# Substitutions in a nanobody against a DUF5675 protein

The target is a DUF5675 domain-containing protein from Planctomycetota, possibly just one domain of it. The site is a largely helical surface bordered by loops, where nonpolar side chains lie among charged ones.

Target sequence: MAAVTKNYRVDGRDDYTLTYQKKWNGTYEIHCSRHPHNPQSRSMNDCHLGSDGKVCVASGKEPRSLDKAKAIGMAFAEGYSHYVRTGIFPNGAKRVNV

Starting nanobody (VHH), 118 residues: EVQLQASGGGLVQPGGSLRLSCAASGIIFSSYLMSWYRQAPGKQREVVATISRTGIPGYQDSVEGRFTISRDMAKNTVYLQMNSLKPEDTAVYFCNALRYGDPLDDYWGQGTQVTVSS

This is the structural model for those sequences.
Amino acid sequence: MAAVTKNYRVDGRDDYTLTYQKKWNGTYEIHCSRHPHNPQSRSMNDCHLGSDGKVCVASGKEPRSLDKAKAIGMAFAEGYSHYVRTGIFPNGAKRVNV
Amino acid sequence: EVQLQASGGGLVQPGGSLRLSCAASGIIFSSYLMSWYRQAPGKQREVVATISRTGIPGYQDSVEGRFTISRDMAKNTVYLQMNSLKPEDTAVYFCNALRYGDPLDDYWGQGTQVTVSS
Repeated sequence: MAAVTKNYRVDGRDDYTLTYQKKWNGTYEIHCSRHPHNPQSRSMNDCHLGSDGKVCVASGKEPRSLDKAKAIGMAFAEGYSHYVRTGIFPNGAKRVNV
Repeated sequence: EVQLQASGGGLVQPGGSLRLSCAASGIIFSSYLMSWYRQAPGKQREVVATISRTGIPGYQDSVEGRFTISRDMAKNTVYLQMNSLKPEDTAVYFCNALRYGDPLDDYWGQGTQVTVSS
């Protein structure tokens, strides 16, 4: 399947190369082949990046358009840049119970 | 409850301008990548512009140079300044808030109609 590759620079300092590949089921996989060094845990649960460079997306949330895949890739890159410096992936959803 | 309240749509002549606003509540706004999507009758919903958590914008080719996305962290609001409007821009415009994680947060607002017609 054809793939689209985009380069990003986060915070003026962290370079990313992300590849968006459409699968037969209509969803996109996101692969990150270039990213800043990670001195933190490399566990997929913590860094959201598989050992093969695949960006983790929960089952049932996989993007079905290139545009959505790119949005997810950008959001991942910004979270990862924060993570490699702090050990915390930003999960700042505010729960409003009212 | 997460709410994304889009406004600012309307009827304009070709070459005109509109400014869309999307006010967010129920989320930590600074943690979300914000986007505008649009959907014309009979077409699939498509992205128009995105703005990252840190303010990096991205645009669909057909609107680059004419549209500007921005966000105001103090007002929890994302904007779409739409200049040099064309009939092809006619659509319902939707605000989207995306936060990467497990699970991924993906919230949508109601649409606001933009009509570009003589």

Numbering runs sequentially along each chain and follows no antibody scheme. Nothing here has been assayed: the structures and all effects on binding are computed predictions. Each variant is compared with the parent sequence, the best design up to that point.

At the start, the binder's L33 (CDR1) and L98 (CDR3) cover the target's helix from A71 to A75, while CDR2 hydrogen-bonds to the target's E78. In CDR3, Y100 occupies a mostly nonpolar pocket and D106 pairs with the target's K68.

1. If I56V and G58P are engineered into CDR2, the target is predicted to find the binder a far tighter partner. Neither position makes steady contact before or after, but the pose shifts. The binder's R53 gains a salt bridge to the target's D11, which the binder's T54 also meets, while the binder's N96 loses its hydrogen bond to the target's K68. The benefit looks indirect, perhaps from proline stiffening the backbone where glycine left it flexible. Both substitutions carry forward.

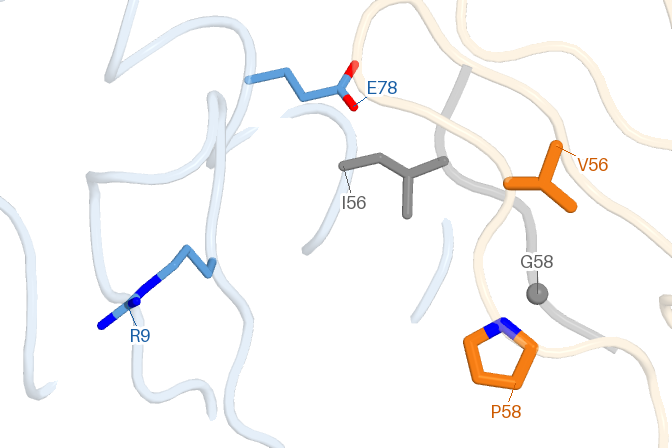
I56V and G58P near the target's R9 and E78, with old side chains in gray, new ones in orange and target residues in blue. Only one of the repeated predictions is pictured each time, with dashes for its possible hydrogen bonds; the discussion ignores those that don't recur across predictions.

2. When you put L33Y and L98T into the binder, predicted affinity falls sharply. In the parent sequence, L33 rests against the target's M74 and A75, and L98 against its A71, I72 and A75. The variant cannot be placed reliably, so its contacts are unknown. Tyrosine may crowd this nonpolar stretch of helix, and the small, polar threonine may leave it poorly covered.

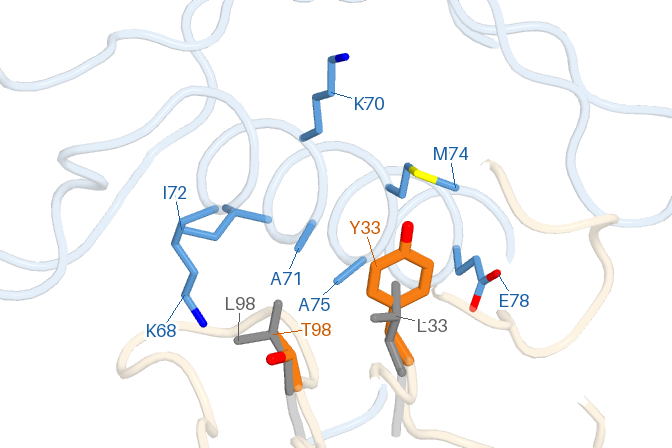
L33Y and L98T beside the target's A71, I72, M74 and A75.

3. For L33V with L98P, the predicted direction of binding is steeply downward. Again no dependable pose emerges. Both new residues are nonpolar, but neither has leucine's reach toward the target's helix, and proline could also distort the start of CDR3. The parent sequence stands.

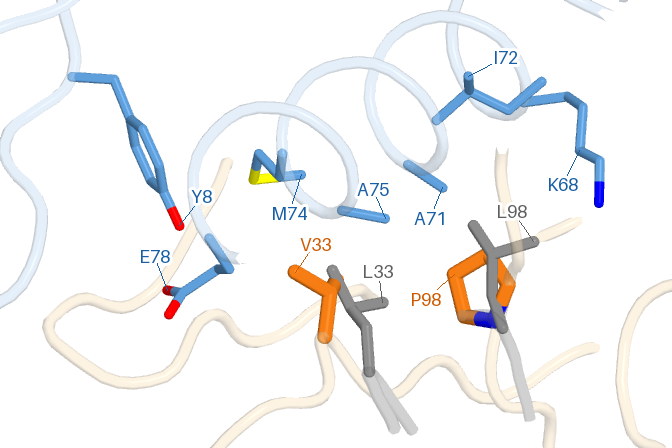
L33V and L98P with the target's A71, I72, M74 and A75.

4. For the L98I and D105Y variant, both in CDR3, predicted affinity drops far below that of the parent sequence. The binder's D105 only grazes the target's N91, and the variant has no trustworthy pose. Isoleucine matches leucine in size but branches nearer the backbone, which might spoil the fit against the target's A71, I72 and A75. Exchanging an acid for a bulky ring at 105 could equally be responsible.

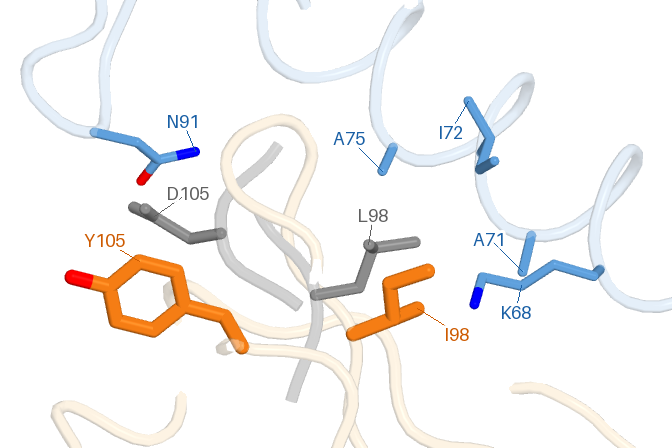
L98I and D105Y with the target's A71, I72, A75 and N91.

5. If R99A and Y100V are built into CDR3, the target is expected to find a much looser partner. The binder's R99 lies against the target's N91. Y100 reaches the target's H48, V55, I72, A75, F76 and F89 and hydrogen-bonds to the backbone of its C56. No convincing complex is modelled for the variant. Valine is probably too short to fill that pocket and has no hydroxyl, though losing the arginine may contribute.

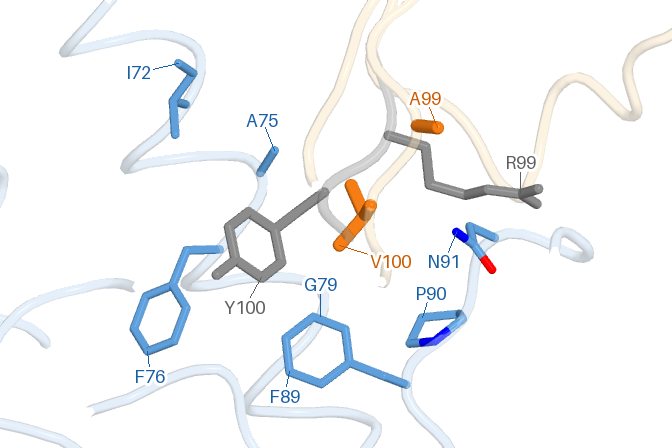
R99A and Y100V with the target's A75, F76, F89 and N91.

6. When you put S52T into CDR2 and P103D into CDR3, predicted affinity rises. Threonine keeps serine's hydrogen bond to the target's E78 and, with its extra methyl group, also nestles against that residue. Aspartate forms a salt bridge with the target's K61, where proline made no lasting contact. The binder's N96 also regains its hydrogen bond to the target's K68. Either substitution could account for the gain, and both join the parent sequence.

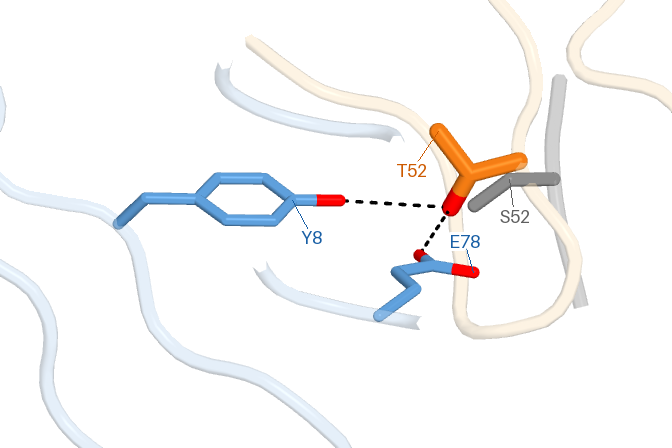
S52T beside the target's Y8 and E78.

7. With L98F and Y100F together, predicted binding heads sharply downward. F98 still covers the target's A71 and I72 and adds A75. F100 keeps most of the pocket contacts but, lacking a hydroxyl, loses the hydrogen bond to the target's C56 backbone. The binder's L104 also loses a backbone hydrogen bond to the target's K61. Nonpolar contact alone seems insufficient here, although the missing hydroxyl cannot be separated from the added bulk at 98.

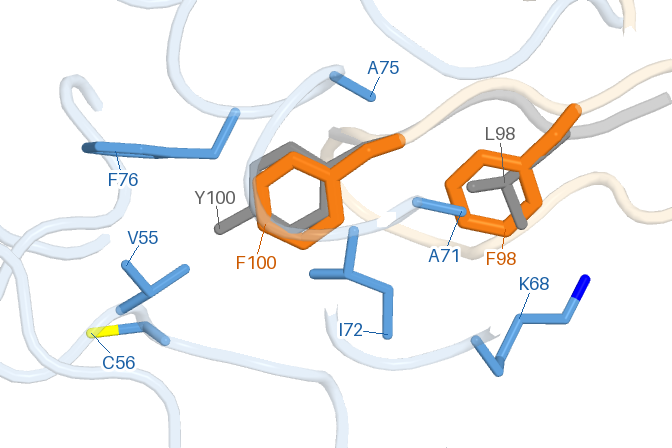
L98F and Y100F with the target's V55, C56, A71, I72 and F76.

8. For the R53K and D103F variant, predicted affinity falls well below that of the parent sequence. The binder's R53 and D103 form salt bridges with the target's D11 and K61, respectively, and the variant yields no reliable pose. Lysine retains the charge but not arginine's broad hydrogen-bonding group. Phenylalanine cannot form a salt bridge at all, which plausibly weakens the hold of CDR3.

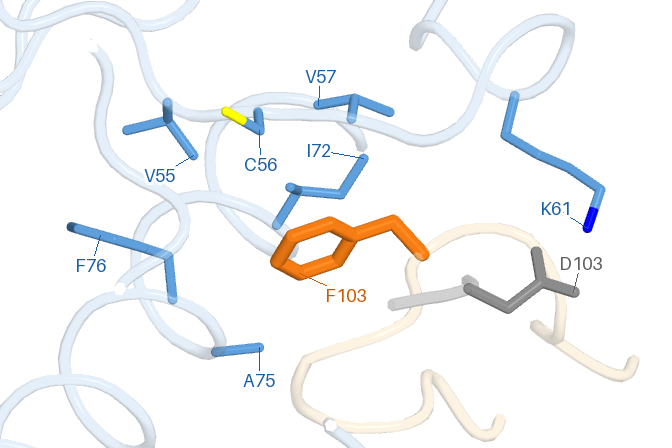
D103F, laid onto the earlier design's pose, near the target's V57, K61 and I72.

9. If L33A and L98N are engineered in, the target is predicted to find a far looser partner. The binder's L33 now touches the target's A71 and A75, and L98 its A71 and I72. The variant finds no credible placement. Alanine removes most of one side chain and asparagine makes the other polar, so the helix probably loses its nonpolar cover.

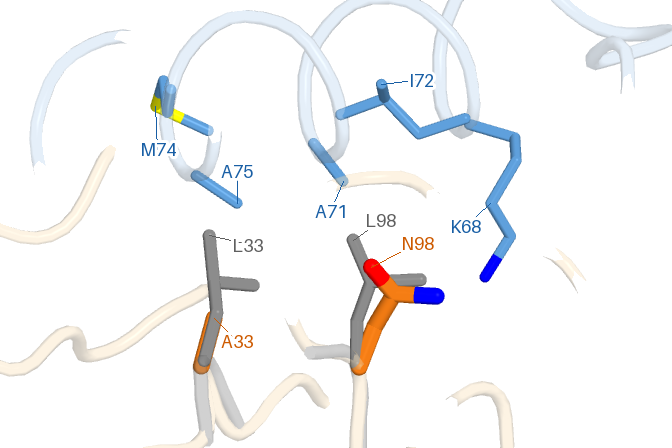
L33A and L98N, laid onto the earlier design's pose, with the target's A71, I72 and A75.

10. When you put S31T into CDR1 and P57K into CDR2, modelled affinity rises. T31 just brushes the target's N91, where serine had no steady contact. K57 gives up proline's contact with the target's M74, but the binder's T52 and P58 now meet that methionine, while T54 leaves the target's D11. CDR2 may be settling differently, though the contacts do not clearly explain the gain. Both substitutions are kept.

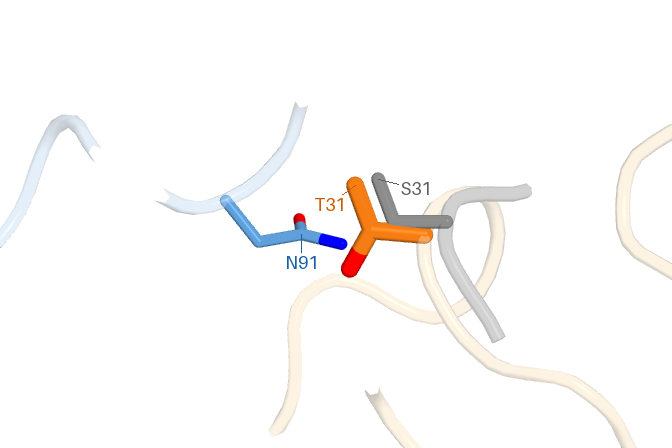
S31T next to the target's N91.

11. For R53Y in CDR2 with N96R in CDR3, the computed direction of binding is strongly downward. Y53 leans on the target's E78 but lacks the backbone hydrogen bond R53 made to it, along with the contact to the target's P90. At 96, a hydrogen bond to the target's K68 gives way to a positive charge right beside that lysine. Repulsion is a likely contributor.

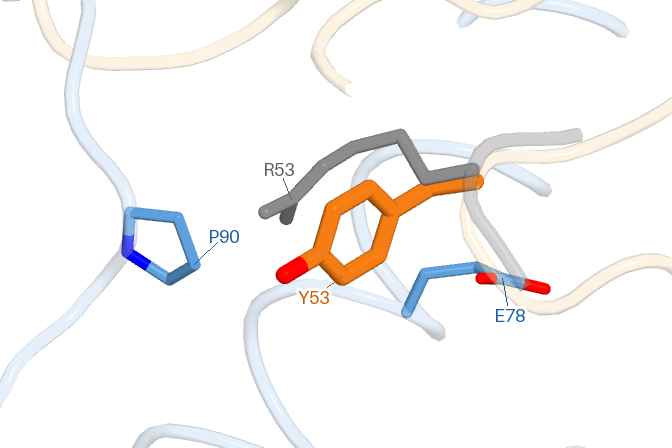
R53Y with the target's E78 and P90.

12. For the R99K and Y100P variant, predicted affinity falls steeply relative to the parent sequence. K99 keeps arginine's contact with the target's N91 and adds its G92. P100 touches only N91, giving up the pocket and the hydrogen bond to the target's C56. The salt bridge from the binder's D103 to the target's K61 also goes. The vacated pocket is the likelier cause, and it appears to unsettle the rest of CDR3.

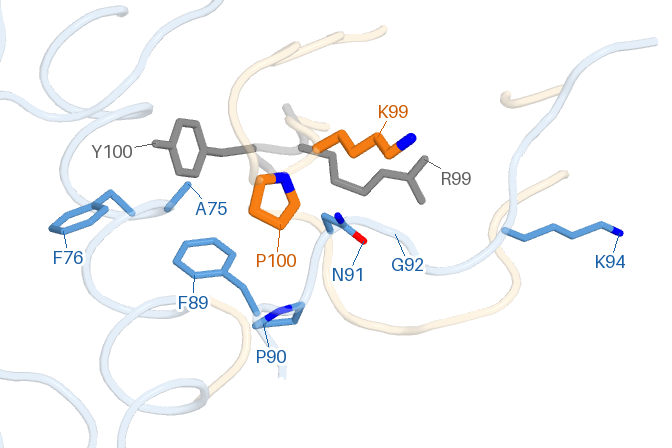
R99K and Y100P with the target's F76, F89, N91 and G92.

13. If T52I and D106S are introduced, the target should find a much looser partner, according to the prediction. Isoleucine preserves threonine's contacts with the target's M74 and E78 but cannot hydrogen-bond to the glutamate. Serine hardly reaches the target's K68, so that salt bridge disappears, as does the hydrogen bond from the binder's N96. Both target charges lose polar partners, and either loss could matter.

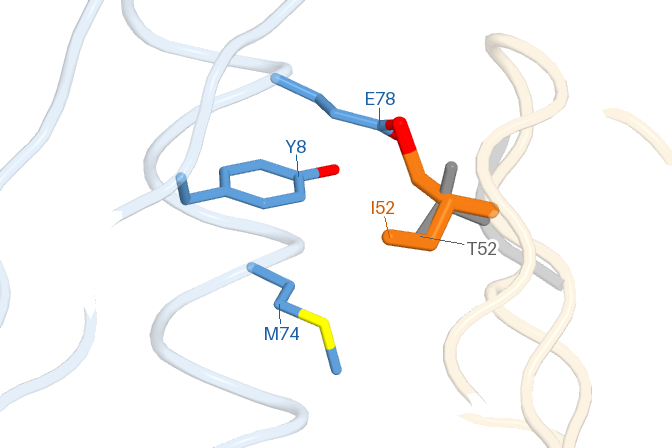
T52I with the target's Y8, M74 and E78.

14. When you put L98F and D106Q into CDR3, predicted affinity falls a long way. F98 keeps the contacts with the target's A71 and I72 and extends to K68. Q106 still lies against that lysine but, being neutral, forms no salt bridge. The result fits a need for an acid at 106, yet L98F also features in variant 7 and may carry its own penalty.

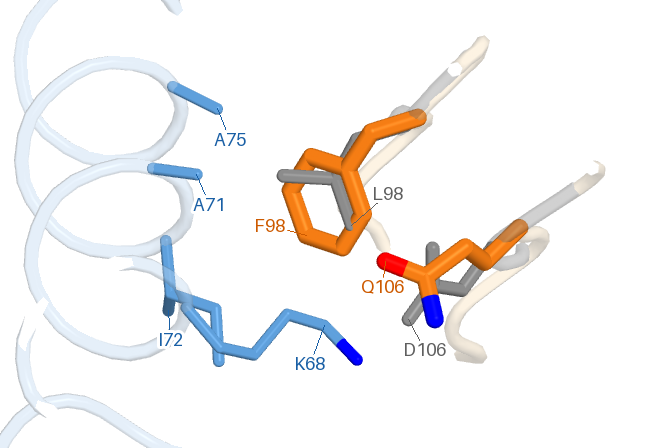
L98F and D106Q with the target's K68, A71 and I72.

15. With T52S and R53T in CDR2, predicted binding moves downward, though less steeply. S52 still hydrogen-bonds to the target's E78 and touches its M74, but loses threonine's snug fit against the glutamate. T53 keeps the backbone hydrogen bond to E78 and adds a side-chain one, while losing the target's P90. Retaining the polar links may limit the cost of the smaller side chains. The parent sequence is unchanged.

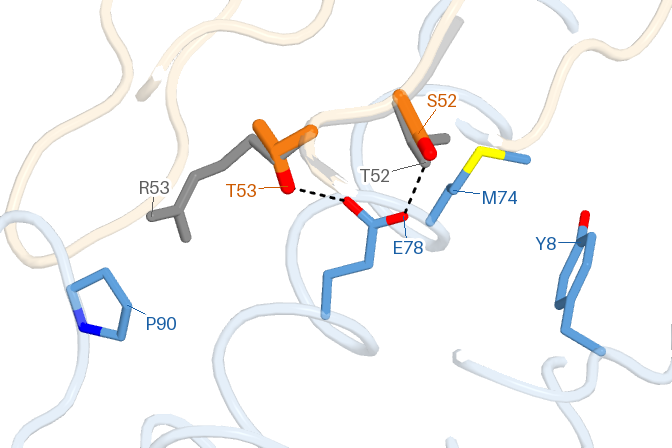
T52S and R53T with the target's M74, E78 and P90.

16. For the V56Y and Y100T variant, predicted affinity drops far below that of the parent sequence. In CDR2, Y56 keeps valine's contact with the target's Y8 and adds M74. T100 retains only the target's A75 from the pocket, and hydrogen-bonds to the backbone of G92 instead of C56. The binder's D103 loses its salt bridge to the target's K61. A hydroxyl without the ring's reach seems a poor replacement for tyrosine.

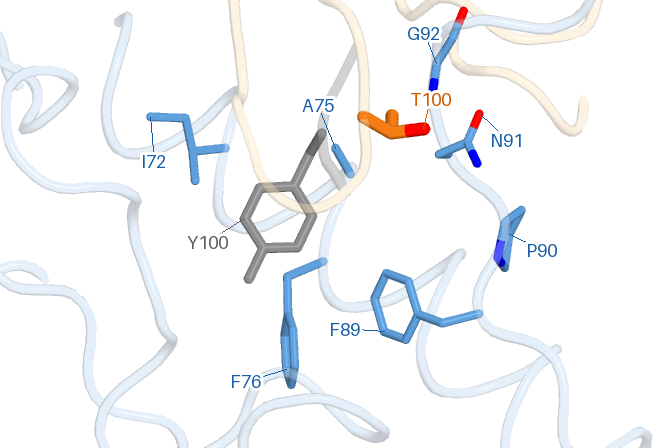
Y100T with the target's A75, F76, F89 and G92.

The best design overall is variant 10, carrying S31T, S52T, I56V, P57K, G58P and P103D. It is predicted to bind far better than the starting nanobody, with a confidently modelled interface.

Final sequence: EVQLQASGGGLVQPGGSLRLSCAASGIIFSTYLMSWYRQAPGKQREVVATITRTGVKPYQDSVEGRFTISRDMAKNTVYLQMNSLKPEDTAVYFCNALRYGDDLDDYWGQGTQVTVSS

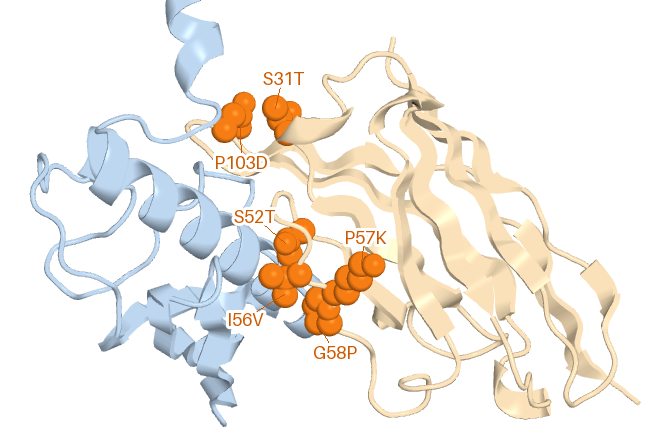
The final complex, with the target in pale blue, the binder in pale orange and side chains that differ from the start as orange spheres.

Because the substitutions all come in pairs, what this target wants is inferred from recurring patterns. The predictions favor tyrosine at binder position 100, with a ring to fill the pocket around the target's V55, I72, F76 and F89 and a hydroxyl for the C56 backbone. They favor leucine at binder positions 33 and 98, covering the helix around the target's A71. Every variant that changes one of these positions fares far worse.

Around this core, the predictions favor acids at binder positions 103 and 106, facing the target's K61 and K68, and a neutral hydrogen-bonding residue at 96. In CDR2 they favor threonine at 52 and arginine at 53 beside the target's E78, with V56 and P58 resting against the target's Y8 and M74, respectively. They argue against emptying the tyrosine pocket, reshaping the leucines, stripping polar partners from the target's charges, or placing a positive charge beside its K68.